Shaping a minibinder for a pentapeptide repeat protein

The starting design is a helical minibinder of 63 residues that sits against loops of its target, a pentapeptide repeat-containing protein from the Terrabacteria group.

The starting design: SEEEEKELEEFRKDLKSIAPRIKKLLKKKSPEEVFNENSGFESPKEKEIFKNFILELEKELKQ

The target, possibly one domain of the full protein: MAEGKTIRGHRLEPHANCAGAMLDHALLGGANLYSIDLRDASLTEANLAGAYLAEAHLAGTNLTGANLSGANLSGADLRGAKLVGADLTSANLRRANLSGARTGGANFAGARYCKTQMPDSRINDADC

Here is the predicted structure of the unmutated complex.
């Protein structure tokens, strides 16, 4: 069952096309955002704690300072995303692609990796 | 290079935008702990910038 939320005219639900959306500070904790398209969107300081972002398209997304603790990012495309200072504690990053992501200041404690492409493009299989 | 310097300046701006969160961490943890837990996968130059930023924020908290 899709669970939708409308923020600044964007319907945020599974499979939605929200590319380029300006969603800074959005409150999306626990939201079901399976396979959402947020390419090149801005989500600075957004609350995405526990969000279900499996297979999400997050290339180029600005997530500076975002709370992604406990989020499910399995299979997500995060190529070139800005994760500066983001909280990714306990996030599921299995099969996620972080190639070219900017991660300075981010917290990855407890994050899980299997077939995960790291910012330098090496594969991290630590939690297979 | 000019591209590298632009990227580093953008990083400094991004760090400033999250200063309140880093200050909150420093109330409970040492600068070394904050750095080690939140360093991500940055370059040597970014590591230096982040370390100095943390120390500056610690000084602000001790005033």
């Amino acid at each position: 069952m899709a669970e939708g939320k409308t923020i600044r005219g964007h319907r945020l639900e599974p499979h939605a096309n929200c590319a380029g959306a300006m969603l800074d500070h959005a409150l999306l904790g626990g939201a079901n955002l399976y396979s959402i398209d947020l390419r090149d969107a801005s989500l600075t300081e957004a609350n995405l704690a526990g969000a279900y972002l499996a297979e999400a398209h997050l290339a180029g997304t600005n997530l500076t300072g975002a709370n992604l603790s406990g989020a499910n990012l399995s299979g997500a495309d995060l190529r070139g995303a800005k994760l500066v200072g983001a909280d990714l504690t306990s996030a599921n990053l299995r099969r996620a692609n972080l190639s070219g992501a900017r991660t300075g200041g981010a917290n990855f404690a407890g994050a899980r990796y299997c077939k995960t492409q790291m910012p330098d493009s090496r594969i991290n299989d630590a939690d297979c | 290079s000019e591209e590298e310097e632009k990227e580093l300046e953008e990083f400094r701006k991004d760090l400033k935008s999250i200063a309140p969160r880093i200050k909150k961490l420093l109330k409970k943890k040492s600068p070394e702990e904050v750095f080690n837990e939140n360093s991500g996968f940055e370059s040597p130059k970014e590591k230096e910038i982040f370390k100095n930023f943390i120390l500056e924020l610690e000084k602000e908290l001790k005033q």

Along the binder's first helix, Glu7 forms a salt bridge with target Arg102, while Glu10 and Asp14 pair with target Lys82. Binder Phe11 rests on target Val84 and Gly104, and binder Arg21 hydrogen-bonds to the backbone of target Gly85. In the loop after the binder's second helix, Asn38 makes backbone hydrogen bonds with target Gly105 and Ala106, and Glu42 lies against target Gly104. Between them, binder Phe41 bonds through its backbone to target Thr103 and leans on target Phe108, Met118 and Pro119. From the third helix, Phe50 covers target Gly105.

Each step makes one or two swaps in the working design, the best binder so far. All structures and outcomes here come from computer prediction, not from laboratory measurement.

1. What happens when Ile18Asn puts a polar amide in the binder's first helix? The result is a predicted loss, so Ile18 stays. The isoleucine only grazes target Thr64, Gly65, Val84 and Gly85, yet the asparagine variant cannot be placed reliably on the target. A hydrophobic side chain here may support the helix or its fit more than those light contacts suggest.

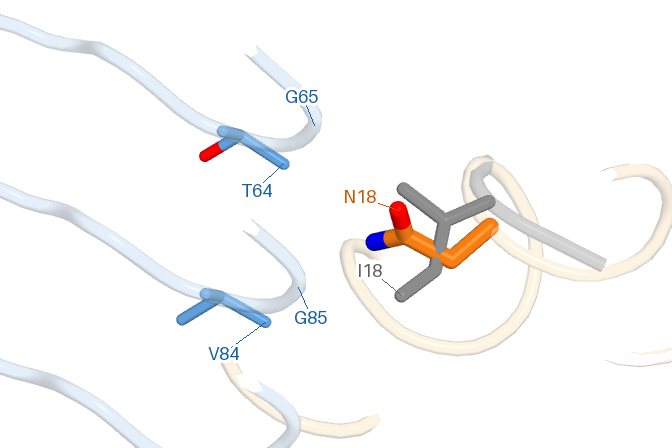
Ile18Asn laid onto the earlier design's pose, with the old side chain gray, the new one orange, and target Thr64, Gly65, Val84 and Gly85 blue. In every panel, a dashed line is a polar contact in that particular model; some don't hold up in repeat predictions, and the text doesn't count them.

2. Does shortening an acid on the same helix, with Glu10Asp, make a difference? The modelled interaction is about the same, and Glu10 is kept. The glutamate's salt bridge to target Lys82 gives way to a faint contact with target Arg102. That bridge seems dispensable, perhaps because binder Asp14 also pairs with the lysine.

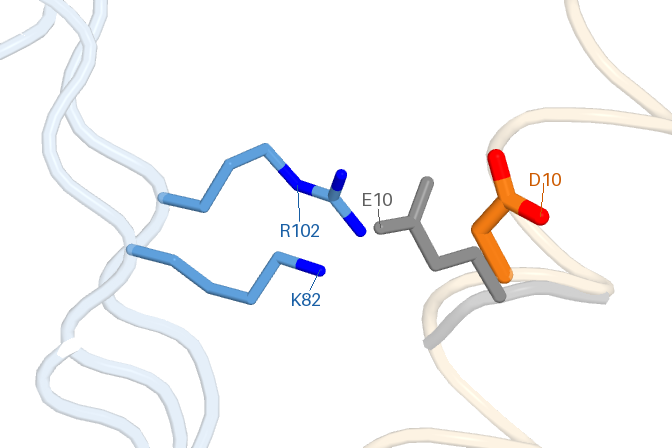
Glu10Asp, with target Lys82 and Arg102.

3. How does the third helix take Phe50Ile, one hydrophobic residue for another? The modelled interaction gets weaker, and the swap is dropped. The ring lies on target Gly105, whereas isoleucine leaves the binder's placement uncertain. Glycine exposes the backbone around it, and a flat ring plausibly covers that surface better than a branched chain.

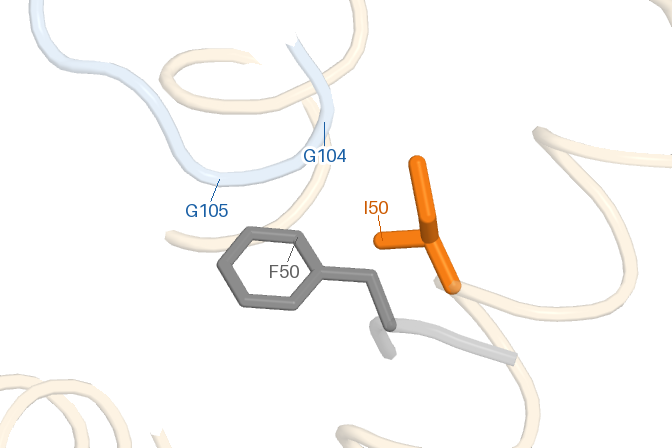
Phe50Ile beside target Gly104 and Gly105.

4. What if Ser39Gly removes a side chain from the binder's loop? This brings a predicted gain, and Gly39 enters the working design. Serine only skims target residues Thr103 to Ala106, but glycine makes backbone-to-backbone hydrogen bonds with target Gly105 and Ala106, taking them over from binder Asn38. Its small size and flexibility probably let the backbones meet at this point. Elsewhere, binder Ile18 settles against target Glu45 and Gly65, and binder Asn38 against target Ala106, while binder Phe41 loses its bond to target Thr103.

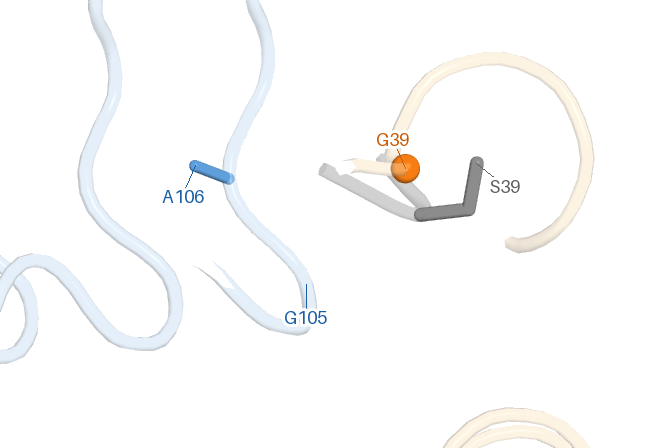
Ser39Gly, with target Gly105 and Ala106.

5. What comes of reversing a charge on the third helix with Glu56Lys? Predicted binding weakens, so Glu56 remains. Neither side chain keeps a contact with the target, and the contacts therefore leave this loss unexplained.

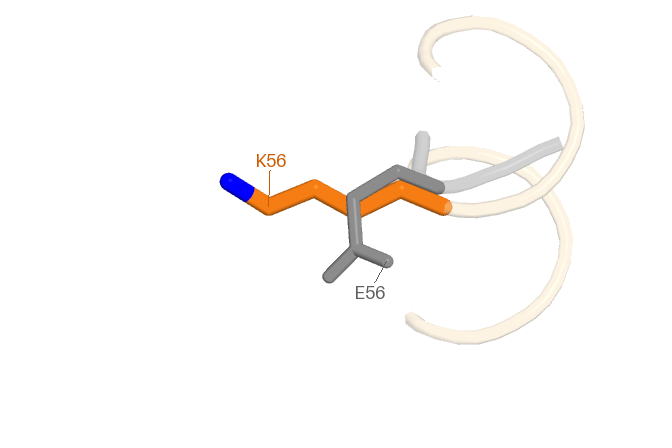
Glu56Lys, with no target residue near enough to draw.

6. Does it matter which positive residue the first helix carries, as in Arg21Lys? It does: the modelled interaction gets stronger, and Lys21 is carried forward. Arginine hydrogen-bonds to the backbone of target Gly85. Lysine keeps that bond, adds one to the backbone of target Gly65 and rests against that residue, although binder Asn38 slips off target Ala106. The compact amino group may fit between the backbone carbonyls better than arginine's broad tip.

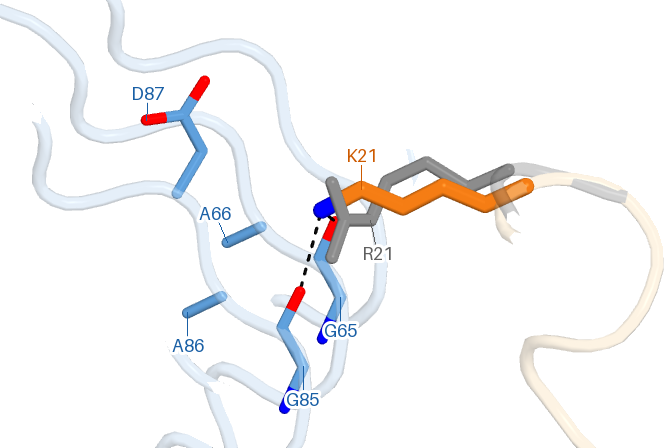
Arg21Lys among target Gly65, Ala66, Gly85, Ala86 and Asp87.

7. What do two loop swaps, Asn38Ala and Glu42His, do together? They give a large predicted gain, and both are kept. Alanine sits on target Gly105 just as asparagine does. At binder position 42, glutamate's contact with target Gly104 is replaced by histidine's hydrogen bond to the backbone of target Ala101 and its packing against target Arg102. A backbone bond from binder Glu37 to target Asn107 disappears. The histidine's new contacts are a tempting explanation, but the credit cannot be divided between the swaps.

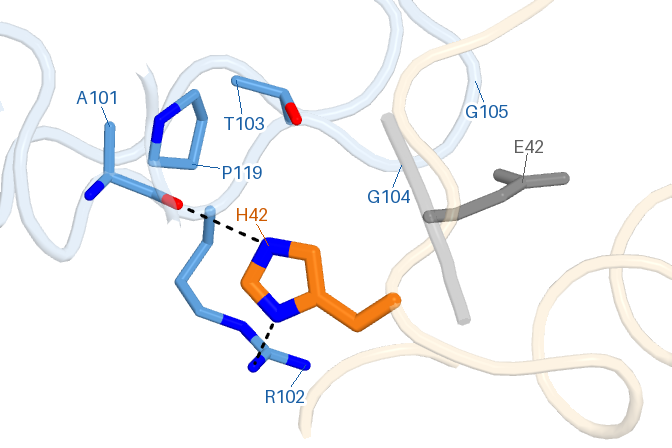
Glu42His, with the target stretch from Ala101 to Gly105 and target Pro119.

8. How does the loop respond to Gly40Thr? The predicted loss is large, and Gly40 stays. In the working design, this glycine's backbone bonds to target Thr103 and to the backbone of target Gly104. With threonine, no dependable arrangement of the complex emerges. A side chain here probably crowds the target or disfavors the loop shape those bonds need.

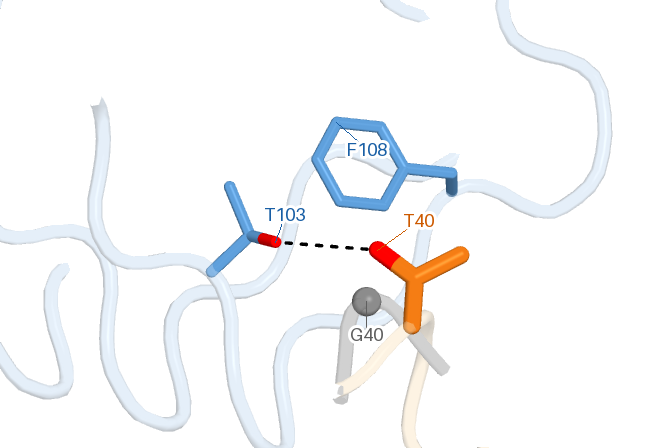
Gly40Thr near target Thr103 and Phe108.

9. What if Glu10Thr takes a negative charge off the first helix? Predicted binding hardly moves, and the working design is unchanged. Threonine just brushes target Lys82, where glutamate forms a salt bridge. Together with step 2, this suggests that the bridge adds little, as is common for ion pairs exposed to water.

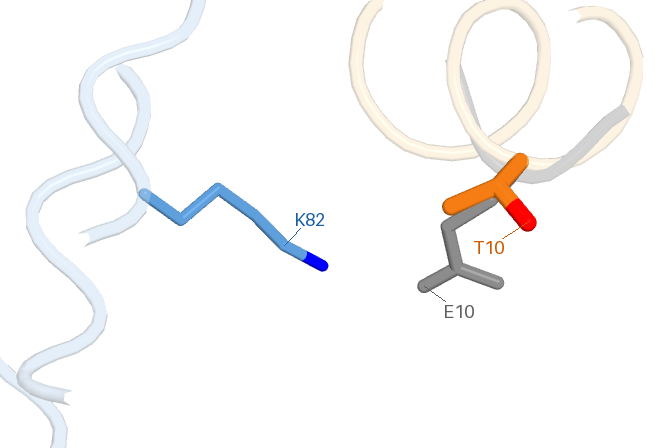
Glu10Thr beside target Lys82.

10. And one helical turn along, what does Asp14Arg do? The modelled interaction gets far weaker, so Asp14 is retained. Aspartate nestles against target Lys82 and Val84 and forms a salt bridge with the lysine, while the arginine variant has no trustworthy placement. Repulsion from the lysine and added bulk are both plausible causes, and this swap cannot tell them apart.

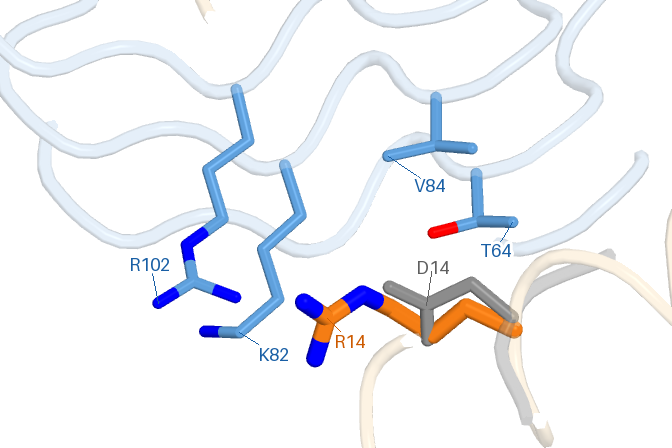
Asp14Arg, with target Thr64, Lys82, Val84 and Arg102.

11. What follows from pairing Pro20Gly in the first helix with His42Gln in the loop? A predicted gain follows, and both join the working design. Proline has only a glancing contact with target Glu45, and glycine has no lasting one. Glutamine gives up histidine's bond to the backbone of target Ala101 and instead hydrogen-bonds to target Arg102, while still lying against it. That bond may help, or removing proline may ease the helix, but neither swap is tested alone.

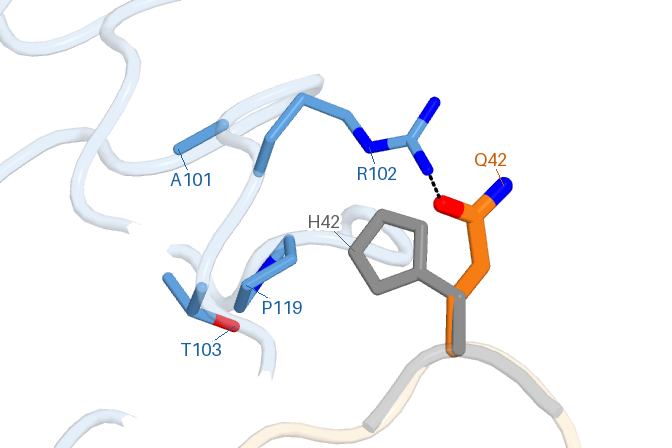
His42Gln, with target Ala101, Arg102, Thr103 and Pro119.

12. How does the design fare with Glu37Lys in the second helix and Gln42Met in the loop? It suffers a large predicted loss, and neither is adopted. Binder position 37 stays at the fringe, near target Asn107. Methionine, lacking glutamine's amide, leaves target Arg102 for target Gly104. Binder Gly40 loses its bonds to target Thr103 and Gly104, and binder Ile18 comes off target Gly65, while binder Phe41 gains a backbone bond to target Thr103 and contact with target Pro119. The loop appears to shift unfavorably, though the charge reversal may also contribute.

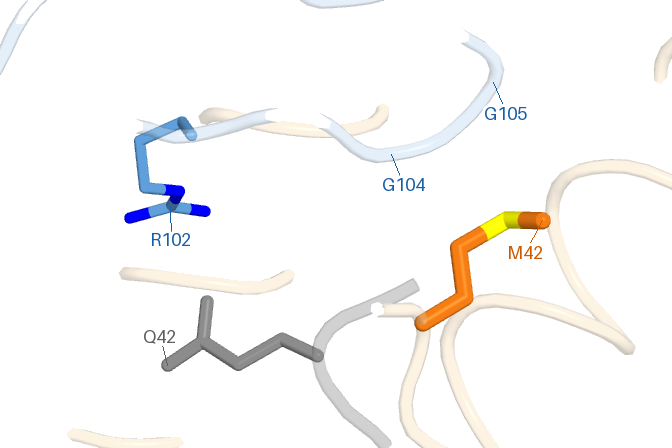
Gln42Met beside target Arg102, Gly104 and Gly105.

13. What happens when Phe41Thr trades the loop's aromatic ring for a small polar group? Predicted binding falls sharply, and Phe41 stays. In the working design the ring covers target Gly104 and Gly105, whereas threonine offers a backbone bond to target Thr103. Binder Gly39 loses its bond to target Gly105, and binder Gly40 its bonds to target Thr103 and Gly104. A new salt bridge from binder Glu10 to target Arg102 and contact between binder Gln42 and target Gly104 do not compensate. The ring may hold the neighboring glycines in position for bonding.

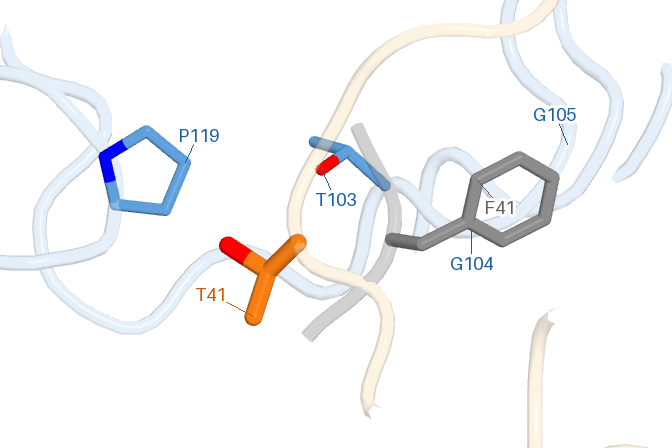
Phe41Thr, with target Thr103, Gly104, Gly105 and Pro119.

14. Where the second helix meets the loop, what do Glu37Asn and Ala38Ser change? The modelled interaction holds about level, so Glu37 and Ala38 remain. Asparagine, like glutamate, lightly touches target Ala106 and Asn107, and serine rests on target Gly105 as alanine does. The unchanged contacts suggest some tolerance for modest swaps at this edge.

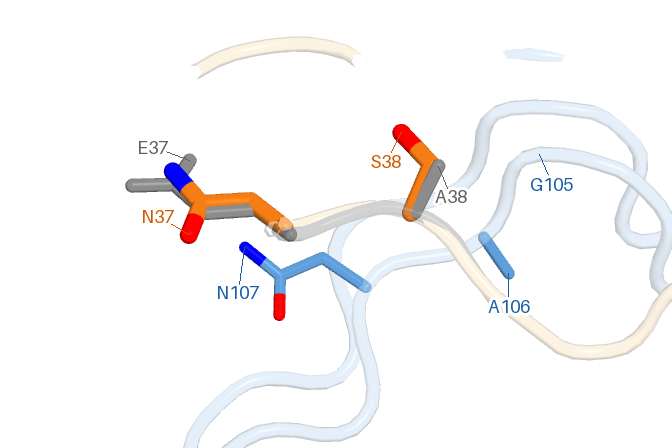
Glu37Asn and Ala38Ser, with target Gly105, Ala106 and Asn107.

15. Asparagine often occupies turns, so what does Gly40Asn do in the loop? It produces a large predicted loss and is set aside. Asparagine keeps the backbone bond to target Thr103 and adds packing against target Thr103 and Phe108, but glycine's backbone bond with target Gly104 is gone. With threonine also faring badly, close backbone approach seems to count for more here than extra side-chain contact.

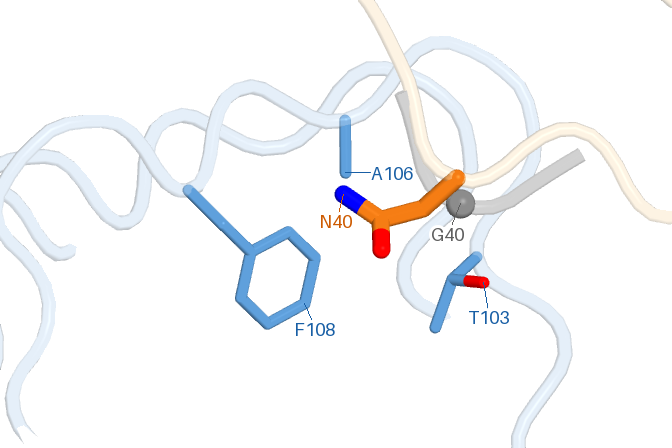
Gly40Asn among target Thr103, Ala106 and Phe108.

16. What about a large aromatic residue in the loop, with Gln42Trp? The modelled interaction becomes much weaker, and Gln42 is kept. Tryptophan lies on target Gly104 and Gly105, abandoning glutamine's bond and packing with target Arg102. Binder Phe41 moves off target Gly104 onto target Met118 and Pro119 and bonds to target Thr103, while binder Gly40 loses its backbone bonds. This resembles the rearrangement with methionine, suggesting that a hydrophobic residue here competes for the surface the phenylalanine occupies.

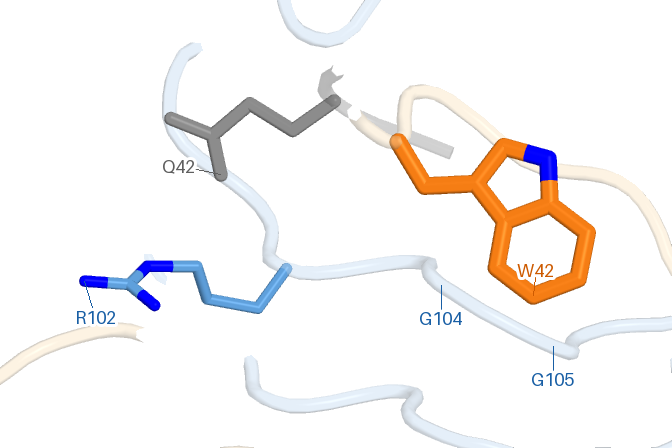
Gln42Trp, with target Arg102, Gly104 and Gly105.

17. What is the effect of Ser17Asp in the first helix combined with Phe41Ser in the loop? The predicted loss is large, and both swaps are discarded. Binder Ser17 scarcely reaches target Glu45 and Thr64, while Phe41 covers target Gly104 and Gly105. The variant's position is too uncertain to assign new contacts. Losing the ring is a likely cause, given step 13, but an acid near target Glu45 could hurt as well.

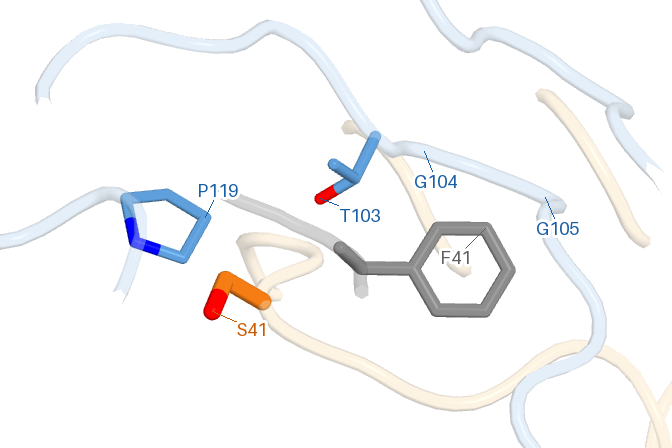
Phe41Ser laid onto the earlier design's pose, with target Thr103, Gly104, Gly105 and Pro119.

18. How does an acid fare in the third helix, with Phe50Glu? Modelled binding is far weaker, so Phe50 stays. The ring that covers target Gly105 is gone, and the variant finds no convincing position on the target. A charge is costly to shield from water, but since hydrophobic isoleucine also loses, the ring's size and shape probably matter too, whether to the interface or to the binder's own fold.

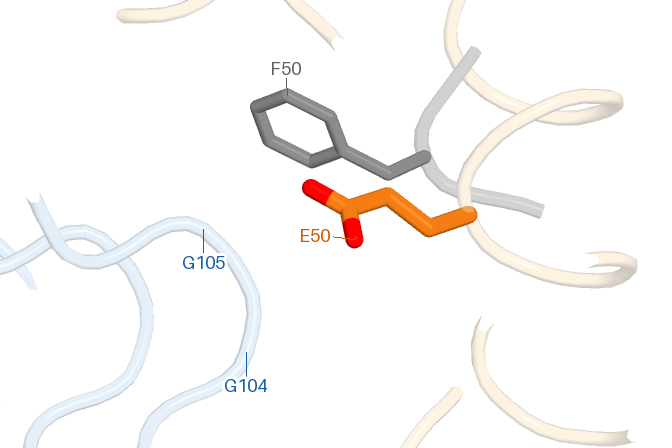
Phe50Glu near target Gly104 and Gly105.

19. Does reversing a charge on the first helix with Lys13Glu have an effect? The prediction is essentially unchanged, and Lys13 remains. Neither residue holds a contact with the target, which fits this outcome, although step 5 shows that lack of contact does not guarantee a harmless swap.

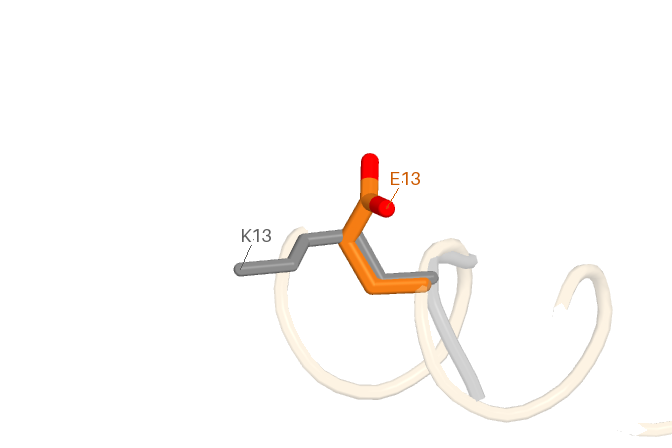
Lys13Glu, with no target residue close enough to show.

The best design overall is the working design reached in step 11. It carries Pro20Gly, Arg21Lys, Asn38Ala, Ser39Gly and Glu42Gln relative to the start. Its predicted interaction is far stronger than the starting design's, and its interface is modelled with confidence.

Its sequence: SEEEEKELEEFRKDLKSIAGKIKKLLKKKSPEEVFNEAGGFQSPKEKEIFKNFILELEKELKQ

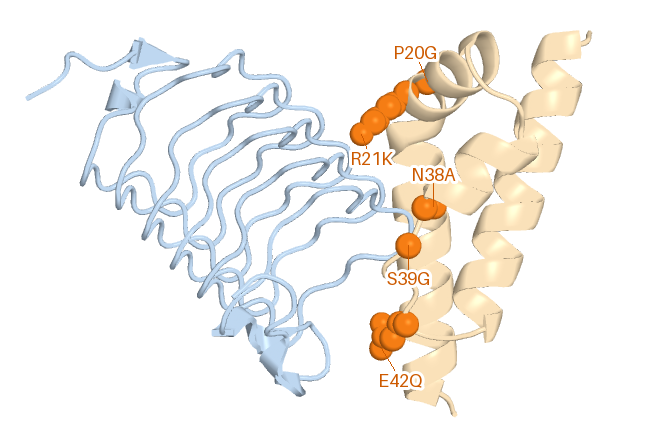
The whole final complex, with the target pale blue, the binder pale orange, and side chains that differ from the start as orange spheres.

What, then, does this target want from a binder? The predictions favor a loop that lies backbone to backbone along target Thr103 to Ala106, with glycine at binder positions 39 and 40. They favor phenylalanine at binder position 41, over target Gly104 and Gly105, and at position 50, over target Gly105. Binder position 42 does best with a polar residue that engages target Arg102, glutamine in the best design, while a small alanine or serine serves at position 38.

On the binder's first helix, the predictions favor Asp14 against target Lys82 and Val84, hydrophobic Ile18 against target Glu45, Thr64 and Gly65, and Lys21 reaching the backbone of target Gly65 and Gly85. In the final model, binder Phe11 also rests on target Val84 and Gly104, and binder Glu7 and Glu46 form salt bridges with target Arg102, though no swap tests these three. Binder positions 10 and 13 tolerate the changes tried. The binder changes that the predictions disfavor are arginine at 14, asparagine at 18, a side chain at 40, loss of the ring at 41 or 50, a bulky hydrophobic residue at 42 and, for reasons the contacts do not show, lysine at 56.